# Interface edits in a minibinder designed against acylphosphatase

The target was an acylphosphatase from Jeotgalibaca: MENVKIVVQGKVQGVGFRYHTKTLADQIGILGTVENQSDGSVLIHASSNKEDLQTFVSQLKNKKPSFAVIDDVTVTTENDLPNYNSFKIVYP

The starting design was a 94-residue helical minibinder: HPTKKEKKLFRKFLEIALETLKKQLAFIRYLKERVKDQTIVNIEYMILDAIVQVEHLLSLDDEDIEEHQVEDVRRNMRRIRREIRNLLRKLRRQ

This is the structural model for those sequences.
Amino acid sequence: MENVKIVVQGKVQGVGFRYHTKTLADQIGILGTVENQSDGSVLIHASSNKEDLQTFVSQLKNKKPSFAVIDDVTVTTENDLPNYNSFKIVYP
Amino acid sequence: HPTKKEKKLFRKFLEIALETLKKQLAFIRYLKERVKDQTIVNIEYMILDAIVQVEHLLSLDDEDIEEHQVEDVRRNMRRIRREIRNLLRKLRRQ
């Protein structure tokens, strides 16, 4: 089990990206959260094995909603994530 | 700072927005069963995302609903209407 923080920058709010992310996470078996941030980015906390996390990140980029524009995806390892038992859309 | 009257107007708008979004969702899902087009799925996701946003705001006390959040809902609803209109124009040309 690995834990990652994913920050997606671009035109990613208001385009269905969070729900798309949840659908994709549920299909792959990713646990965690997705939320909009005040700077216009989307923050994802994700827990899974390394292979599924690589698949998840790849599919976020390749299967994005057509209205989304992804400018940057930053993935960093996290040590402090809760033990998630589902993938949820979260509001700040 | 918005007044108590303005805060109540925010809630009324959000209630109407939720009703509108649910009707739009039903329509888009009707189309999805009959037309194979990725644009329909993308619009469904936009509507669902907006519904979740509105339901969250409606769960707050009036004082905690902020004007910028209401404005964000307005923007998202305008985008959804535009995309539905564009989809319908596209389908008429087929």

The target site comprised the Gly14–Gly16 loop, a helical stretch from Phe17 to His20, the Pro65–Phe67 loop, and nearby Lys11, Ile89 and Tyr91. The binder faced it mainly with its second helix (including positions 42–56), assisted by its third (including 76–83). All structures and binding changes described here were computed, and none was measured experimentally. Each round edited the running best and was compared with it.

## Round 1: Leu48Tyr and Arg79Asn

With Leu48Tyr and Arg79Asn, predicted binding was weaker. The binder's Leu48 had rested against target Tyr19, while Arg79 grazed Gly14 and Val15. The variant had no reliable pose, so the loss could not be traced to either edit, and both were dropped.

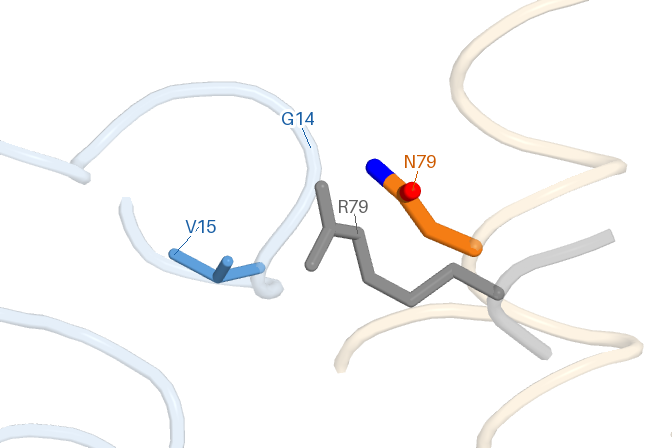
Arg79Asn beside target Gly14 and Val15, with the old side chain in gray, the new one in orange and target residues in blue. In every panel, a dashed line is a polar contact in that particular model; the text counts only contacts that most of the models share.

## Round 2: Asn42Asp

Asn42Asp was favored by the calculation and entered the running best. Like the asparagine, Asp42 lay against target Pro65, Ser66 and Phe67 and hydrogen-bonded to Ser66, but it added a bond to that residue's backbone. A carboxylate can accept hydrogen bonds through both oxygens, which probably suited this loop.

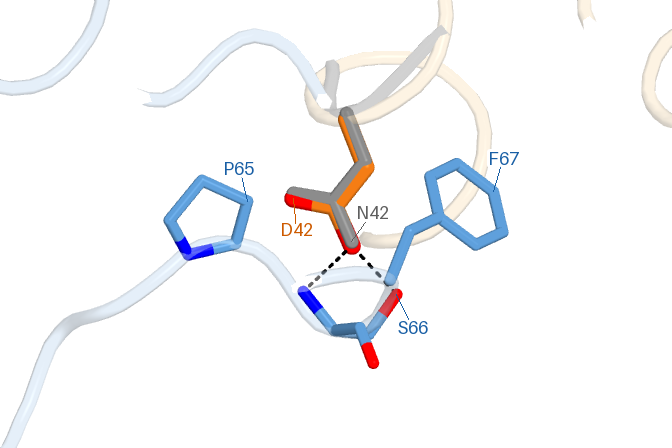
Asn42Asp with target Pro65, Ser66 and Phe67.

## Round 3: Asp42Gln and Met46Glu

Asp42Gln with Met46Glu gave a large predicted loss and was discarded. No dependable pose emerged. The pair removed the carboxylate bonded to target Ser66 and put a charge where Met46 had covered the nonpolar Val15 and Phe67; either could have been costly.

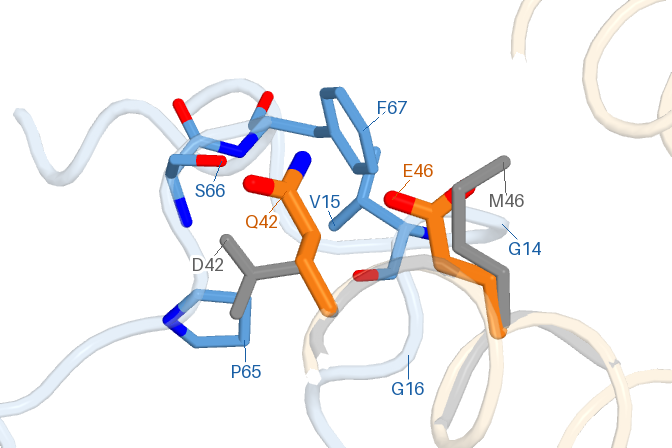
Asp42Gln and Met46Glu laid onto the earlier pose, with target Gly14–Gly16 and Pro65–Phe67.

## Round 4: Val52Ala and Arg79Gln

Val52Ala and Arg79Gln left predicted binding about the same and were not kept. Ala52 still met target Tyr91 but no longer reached Ile89, and backbone hydrogen bonds linking binder positions 52 and 53 with Tyr91 disappeared. Gln79 only brushed Lys11, whereas the arginine had bonded to the Gly14 backbone. These interactions therefore seemed dispensable.

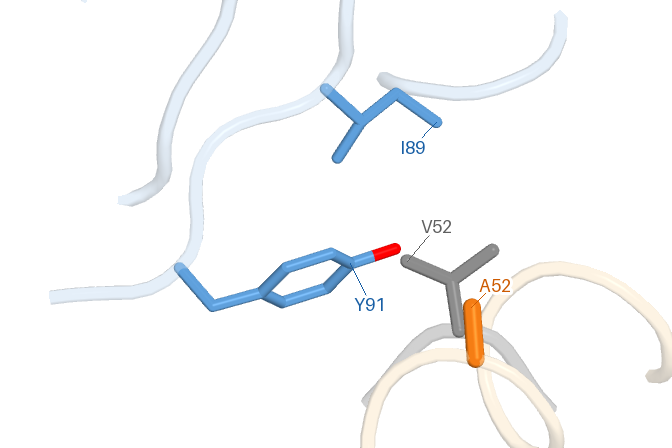
Val52Ala with target Ile89 and Tyr91.

## Round 5: Asp49Gln and Arg79Ile

The variant carrying Asp49Gln and Arg79Ile came out far behind in the prediction and was set aside. It could not be placed with confidence. Glutamine cannot reproduce the salt bridge between binder Asp49 and target Arg18, a plausible cause, although Ile79 also removed the side chain that bonded to Gly14.

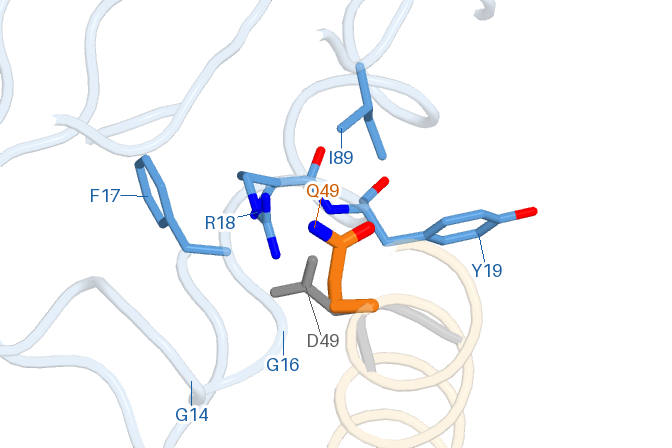
Asp49Gln laid onto the earlier pose, with target Gly14, Gly16–Tyr19 and Ile89.

## Round 6: Arg79Asp

Arg79Asp made essentially no difference in the prediction, and the running best stood. Asp79 gave up the hydrogen bond to the target's Gly14 backbone and found no stable contact in its place. That even a charge reversal was tolerated suggested that the arginine contributed little.

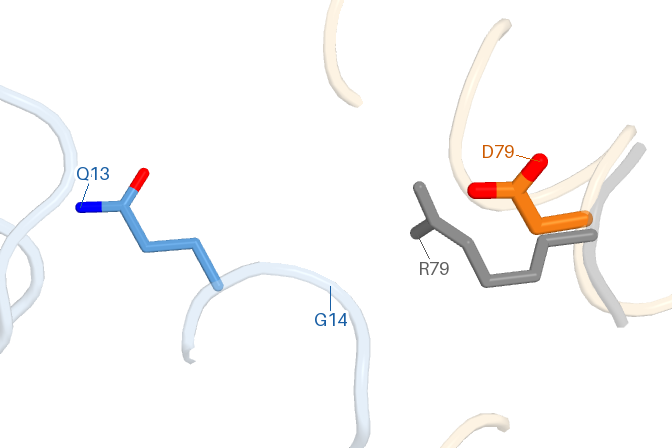
Arg79Asp with target Gln13 and Gly14.

## Round 7: Asn76Arg and Arg79Lys

After Asn76Arg and Arg79Lys, the design was predicted to bind much more weakly, and neither edit was retained. Asn76 had only skimmed target Gly14, and the variant's pose was uncertain. Since Arg79 had been replaceable, suspicion fell on the bulky, positive Arg76 at a site already bearing Lys11 and Arg18, but that edit was not tested alone.

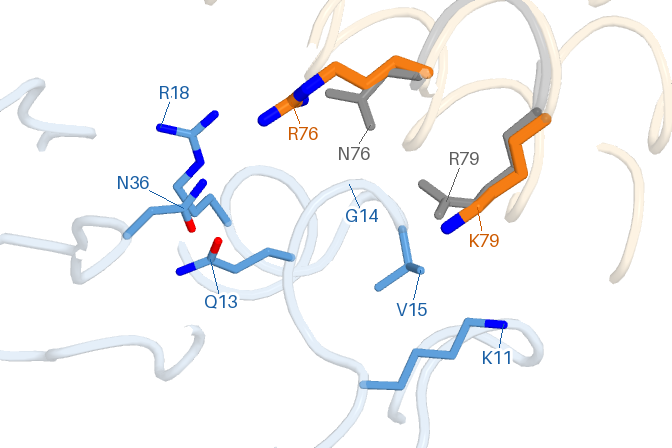
Asn76Arg and Arg79Lys with target Lys11, Gln13–Val15, Arg18 and Asn36.

## Round 8: Gln53Glu and Arg79Phe

Gln53Glu and Arg79Phe produced a predicted gain, and both were carried forward. Position 53 exchanged a backbone hydrogen bond with target Tyr91 for a salt bridge to Arg18. Phe79 gave up the bond to Gly14 and settled against target Phe67. Both pairings were chemically sensible, acid with base and ring with ring, and their contributions could not be separated.

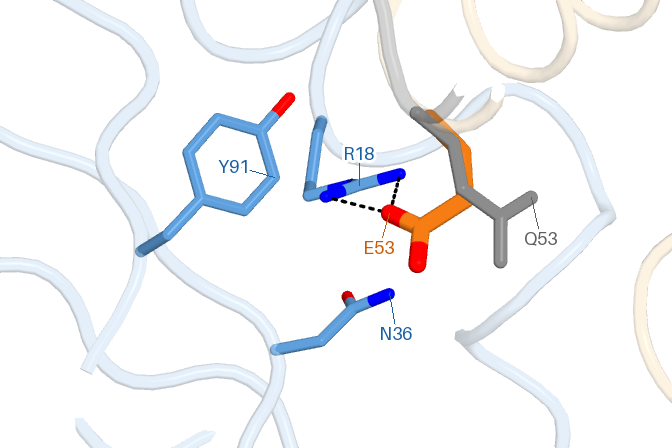
Gln53Glu with target Arg18, Asn36 and Tyr91.

## Round 9: His56Asn and Glu83Pro

His56Asn with Glu83Pro was disfavored by the calculation and went no further. The new residues kept the same target partners, Tyr91 and Phe67 respectively, but a backbone hydrogen bond between binder Val52 and Tyr91 was lost. Proline lacks the amide hydrogen that a helix uses, so it may have disturbed the third helix.

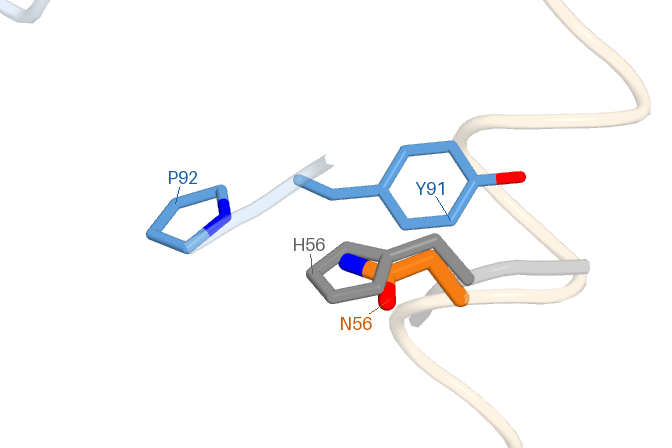
His56Asn with target Tyr91 and Pro92.

## Round 10: Glu53Ile

Glu53Ile made predicted binding much weaker, so the glutamate stayed. The salt bridge to target Arg18 gave way to a glancing contact. As the only edit, it indicated that a branched hydrocarbon was a poor substitute for an acid beside this arginine.

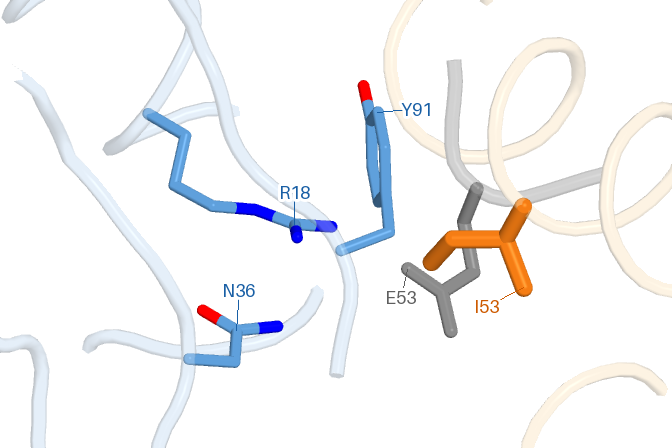
Glu53Ile with target Arg18, Asn36 and Tyr91.

## Round 11: Arg29Leu and Asp49Glu

Arg29Leu and Asp49Glu came out ahead in the prediction and joined the running best. Position 29, in the first helix, had no lasting target contact before or after. Glu49 preserved the salt bridge to target Arg18 and gained hydrogen bonds to the backbone of Gly16, Phe17, Arg18 and Tyr19, although binder Val52 lost its backbone bond with Tyr91.

The extra methylene apparently let the carboxylate reach the start of the target helix, where exposed backbone amides make a good site for an anion. This was the likelier source of the gain, though Leu29 could have acted indirectly.

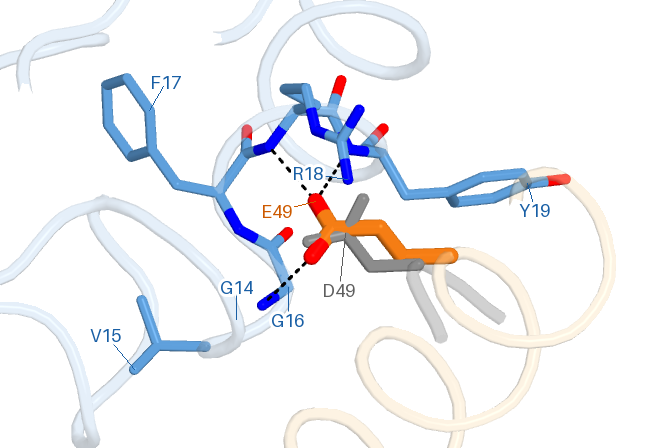
Asp49Glu with target Gly14–Tyr19.

## Round 12: Tyr45Ile

With Tyr45Ile, predicted binding was stronger, and the edit was adopted. The tyrosine had lain against target Tyr19 and His20; the isoleucine met Gly16 and Tyr19, and binder Glu49 now packed against Tyr19 too. The smaller side chain may have let the second helix sit more snugly.

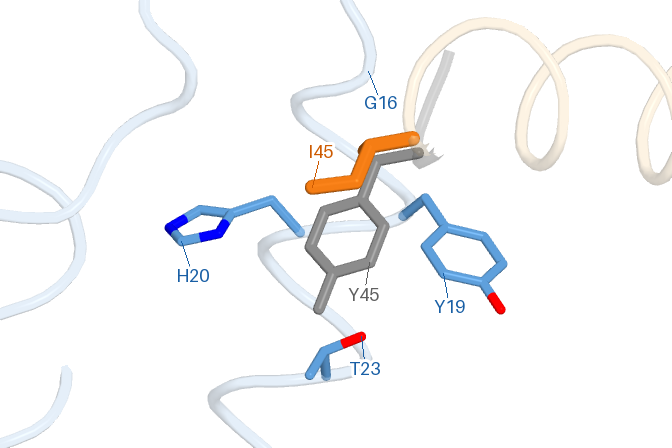
Tyr45Ile with target Gly16, Tyr19, His20 and Thr23.

## Round 13: Glu49Tyr and Glu53Ser

Glu49Tyr and Glu53Ser were strongly disfavored by the calculation and were abandoned. No trustworthy pose remained. Together they removed both acids paired with target Arg18, including the one bonded to the Gly16–Tyr19 backbone, which probably left the interface without its polar anchor.

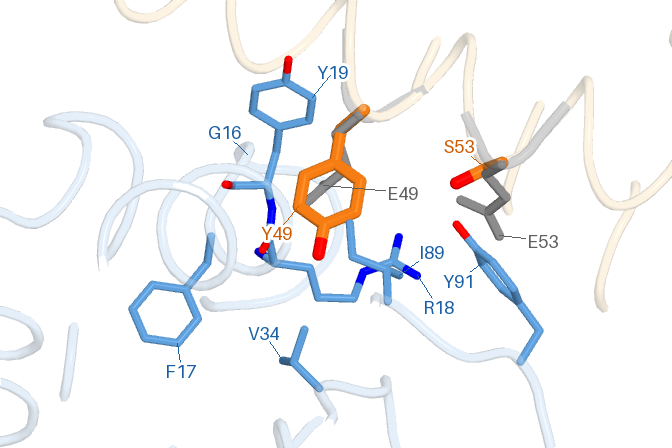
Glu49Tyr and Glu53Ser laid onto the earlier pose, with target Gly16–Tyr19, Val34, Ile89 and Tyr91.

## Round 14: Glu49Met and Asn76Thr

Combining Glu49Met with Asn76Thr brought a large predicted loss, leaving the running best unchanged. The variant's placement was unresolved. Methionine has roughly the reach of glutamate but no charge to offer target Arg18 or the backbone amides. That seemed a likelier cause than altering Asn76, which scarcely met Gly14.

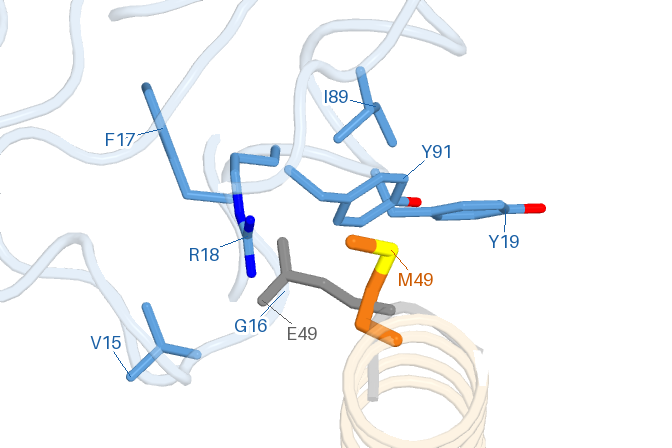
Glu49Met with target Val15–Tyr19, Ile89 and Tyr91.

## Round 15: His56Ile

The His56Ile variant was predicted to bind far more weakly and was not kept. Ile56 still touched target Tyr91, but contacts shifted along the binder helix. Asp42 lost its packing with Pro65 and Ser66, and Leu48 left Tyr19, while Met46 gained Gly14 and Val52 gained Tyr91. The β-branched side chain may have nudged the whole helix out of position.

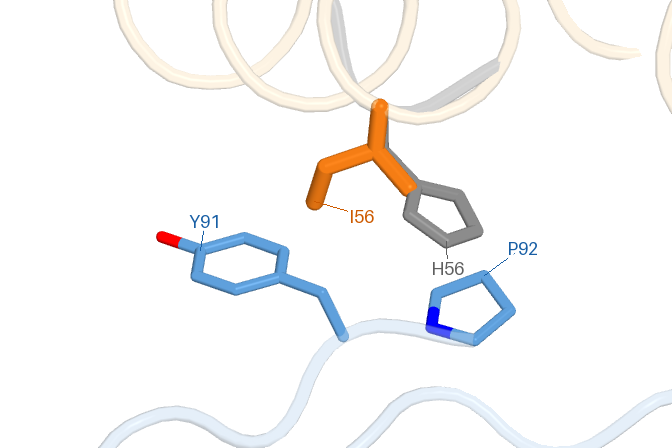
His56Ile with target Tyr91 and Pro92, the old binder laid onto the new pose.

## Round 16: Ile43Met and Glu49Trp

Ile43Met with Glu49Trp fell far behind in the prediction, and both were dropped. Ile43 had packed against target Phe67, but its replacement could not be assessed without a credible pose. Tryptophan at 49 put a large, uncharged ring where the carboxylate had bonded to the target backbone, which could by itself account for the result.

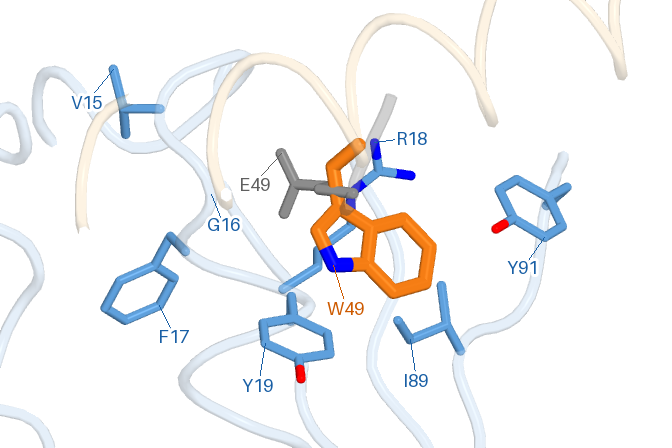
Glu49Trp with target Val15–Tyr19, Ile89 and Tyr91.

## Round 17: Glu53Asp and His56Tyr

With Glu53Asp and His56Tyr, the design was predicted to bind more tightly and became the running best. The shorter Asp53 kept the salt bridge to target Arg18 and the packing with Tyr91, and added a hydrogen bond to that tyrosine. Tyr56 offered Tyr91 a larger ring than histidine had. Either edit, or both, may have helped.

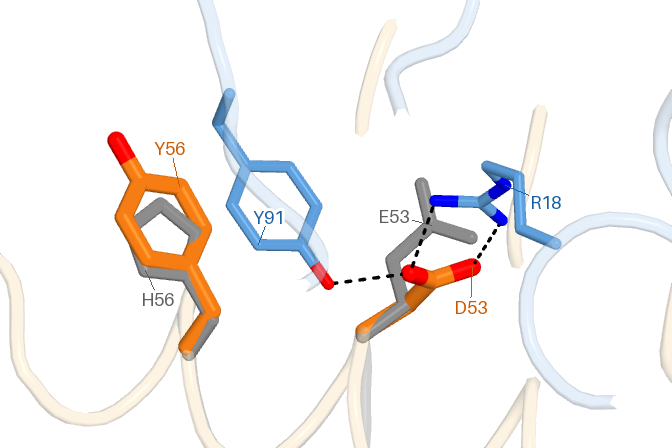
Glu53Asp and His56Tyr with target Arg18 and Tyr91.

## Round 18: Met46Gly and Glu49Gln

Met46Gly and Glu49Gln weakened predicted binding and were not retained. Gly46 lost the packing against target Val15 and Phe67 and only grazed Gly16; glycine also tends to destabilize helices. Gln49 stayed in place but lost the Arg18 salt bridge and kept backbone bonding only to Tyr19. The neutral amide thus appeared to be an incomplete mimic of the carboxylate.

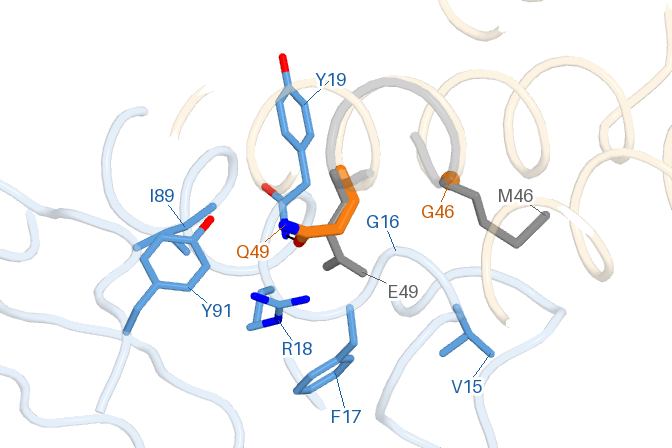
Met46Gly and Glu49Gln with target Val15–Tyr19, Ile89 and Tyr91.

## Round 19: Tyr56Asn and Phe79Tyr

Tyr56Asn and Phe79Tyr were about neutral in the prediction, so the running best stood. Asn56 still lay against target Tyr91, and Tyr79 against Phe67. Unless the edits offset each other, position 56 did not need a ring, which pointed tentatively to Asp53 for the gain in round 17 and to Pro83 for the loss in round 9.

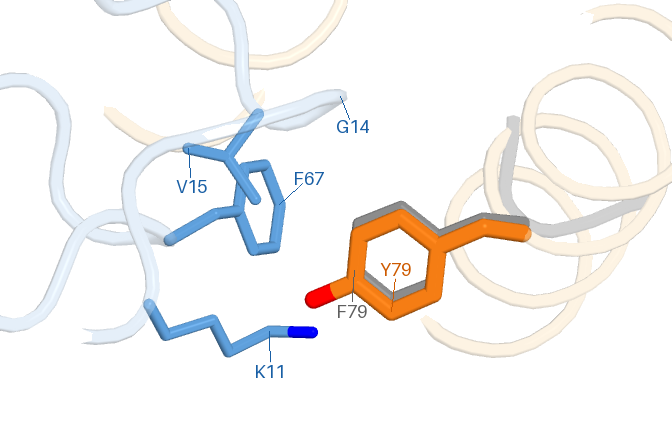
Phe79Tyr with target Lys11, Gly14, Val15 and Phe67.

## The resulting design

The best design overall came from round 17: HPTKKEKKLFRKFLEIALETLKKQLAFILYLKERVKDQTIVDIEIMILEAIVDVEYLLSLDDEDIEEHQVEDVRRNMRFIRREIRNLLRKLRRQ

It differed from the start by Arg29Leu, Asn42Asp, Tyr45Ile, Asp49Glu, Gln53Asp, His56Tyr and Arg79Phe. Its predicted binding was far stronger, and its interface was modelled with confidence.

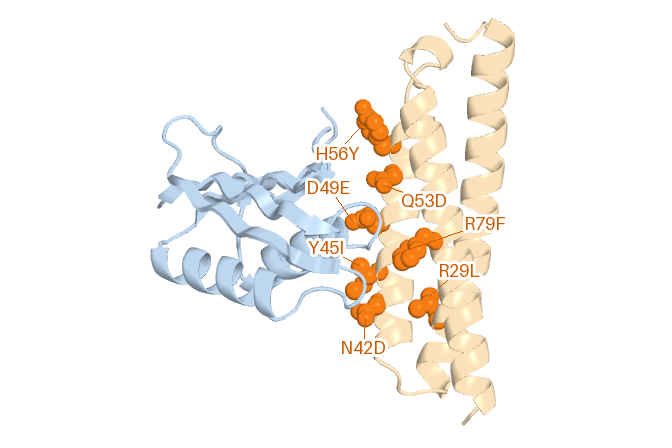
The final complex, with the target in pale blue, the binder in pale orange and side chains that differ from the start as orange spheres.

## What this target wants from a binder

The predictions favored well-placed acids along one face of the binder's second helix. Central was glutamate at 49, reaching both target Arg18 and the Gly16–Tyr19 backbone. An acid at 53 also paired with Arg18, with aspartate additionally bonding to Tyr91, and aspartate at 42 held Ser66.

Around these, the calculation favored nonpolar packing. Binder Ile45, Leu48 and Val52 covered target Tyr19, while Ile43, Met46 and an aromatic ring at 79 gathered on Phe67, with Glu83 alongside. Of these, only the preference for isoleucine over tyrosine at 45 was shown in isolation. Positions 52 and 79 appeared fairly tolerant, and 56 accommodated tyrosine or asparagine against Tyr91.

The predictions argued against isoleucine at 53 or 56 and against losing the charge at 49, since every variant with a neutral residue there fell behind, though always alongside another edit. Paired edits likewise cast doubt on glutamine at 42, glutamate or glycine at 46, tyrosine at 48, arginine at 76 and proline at 83.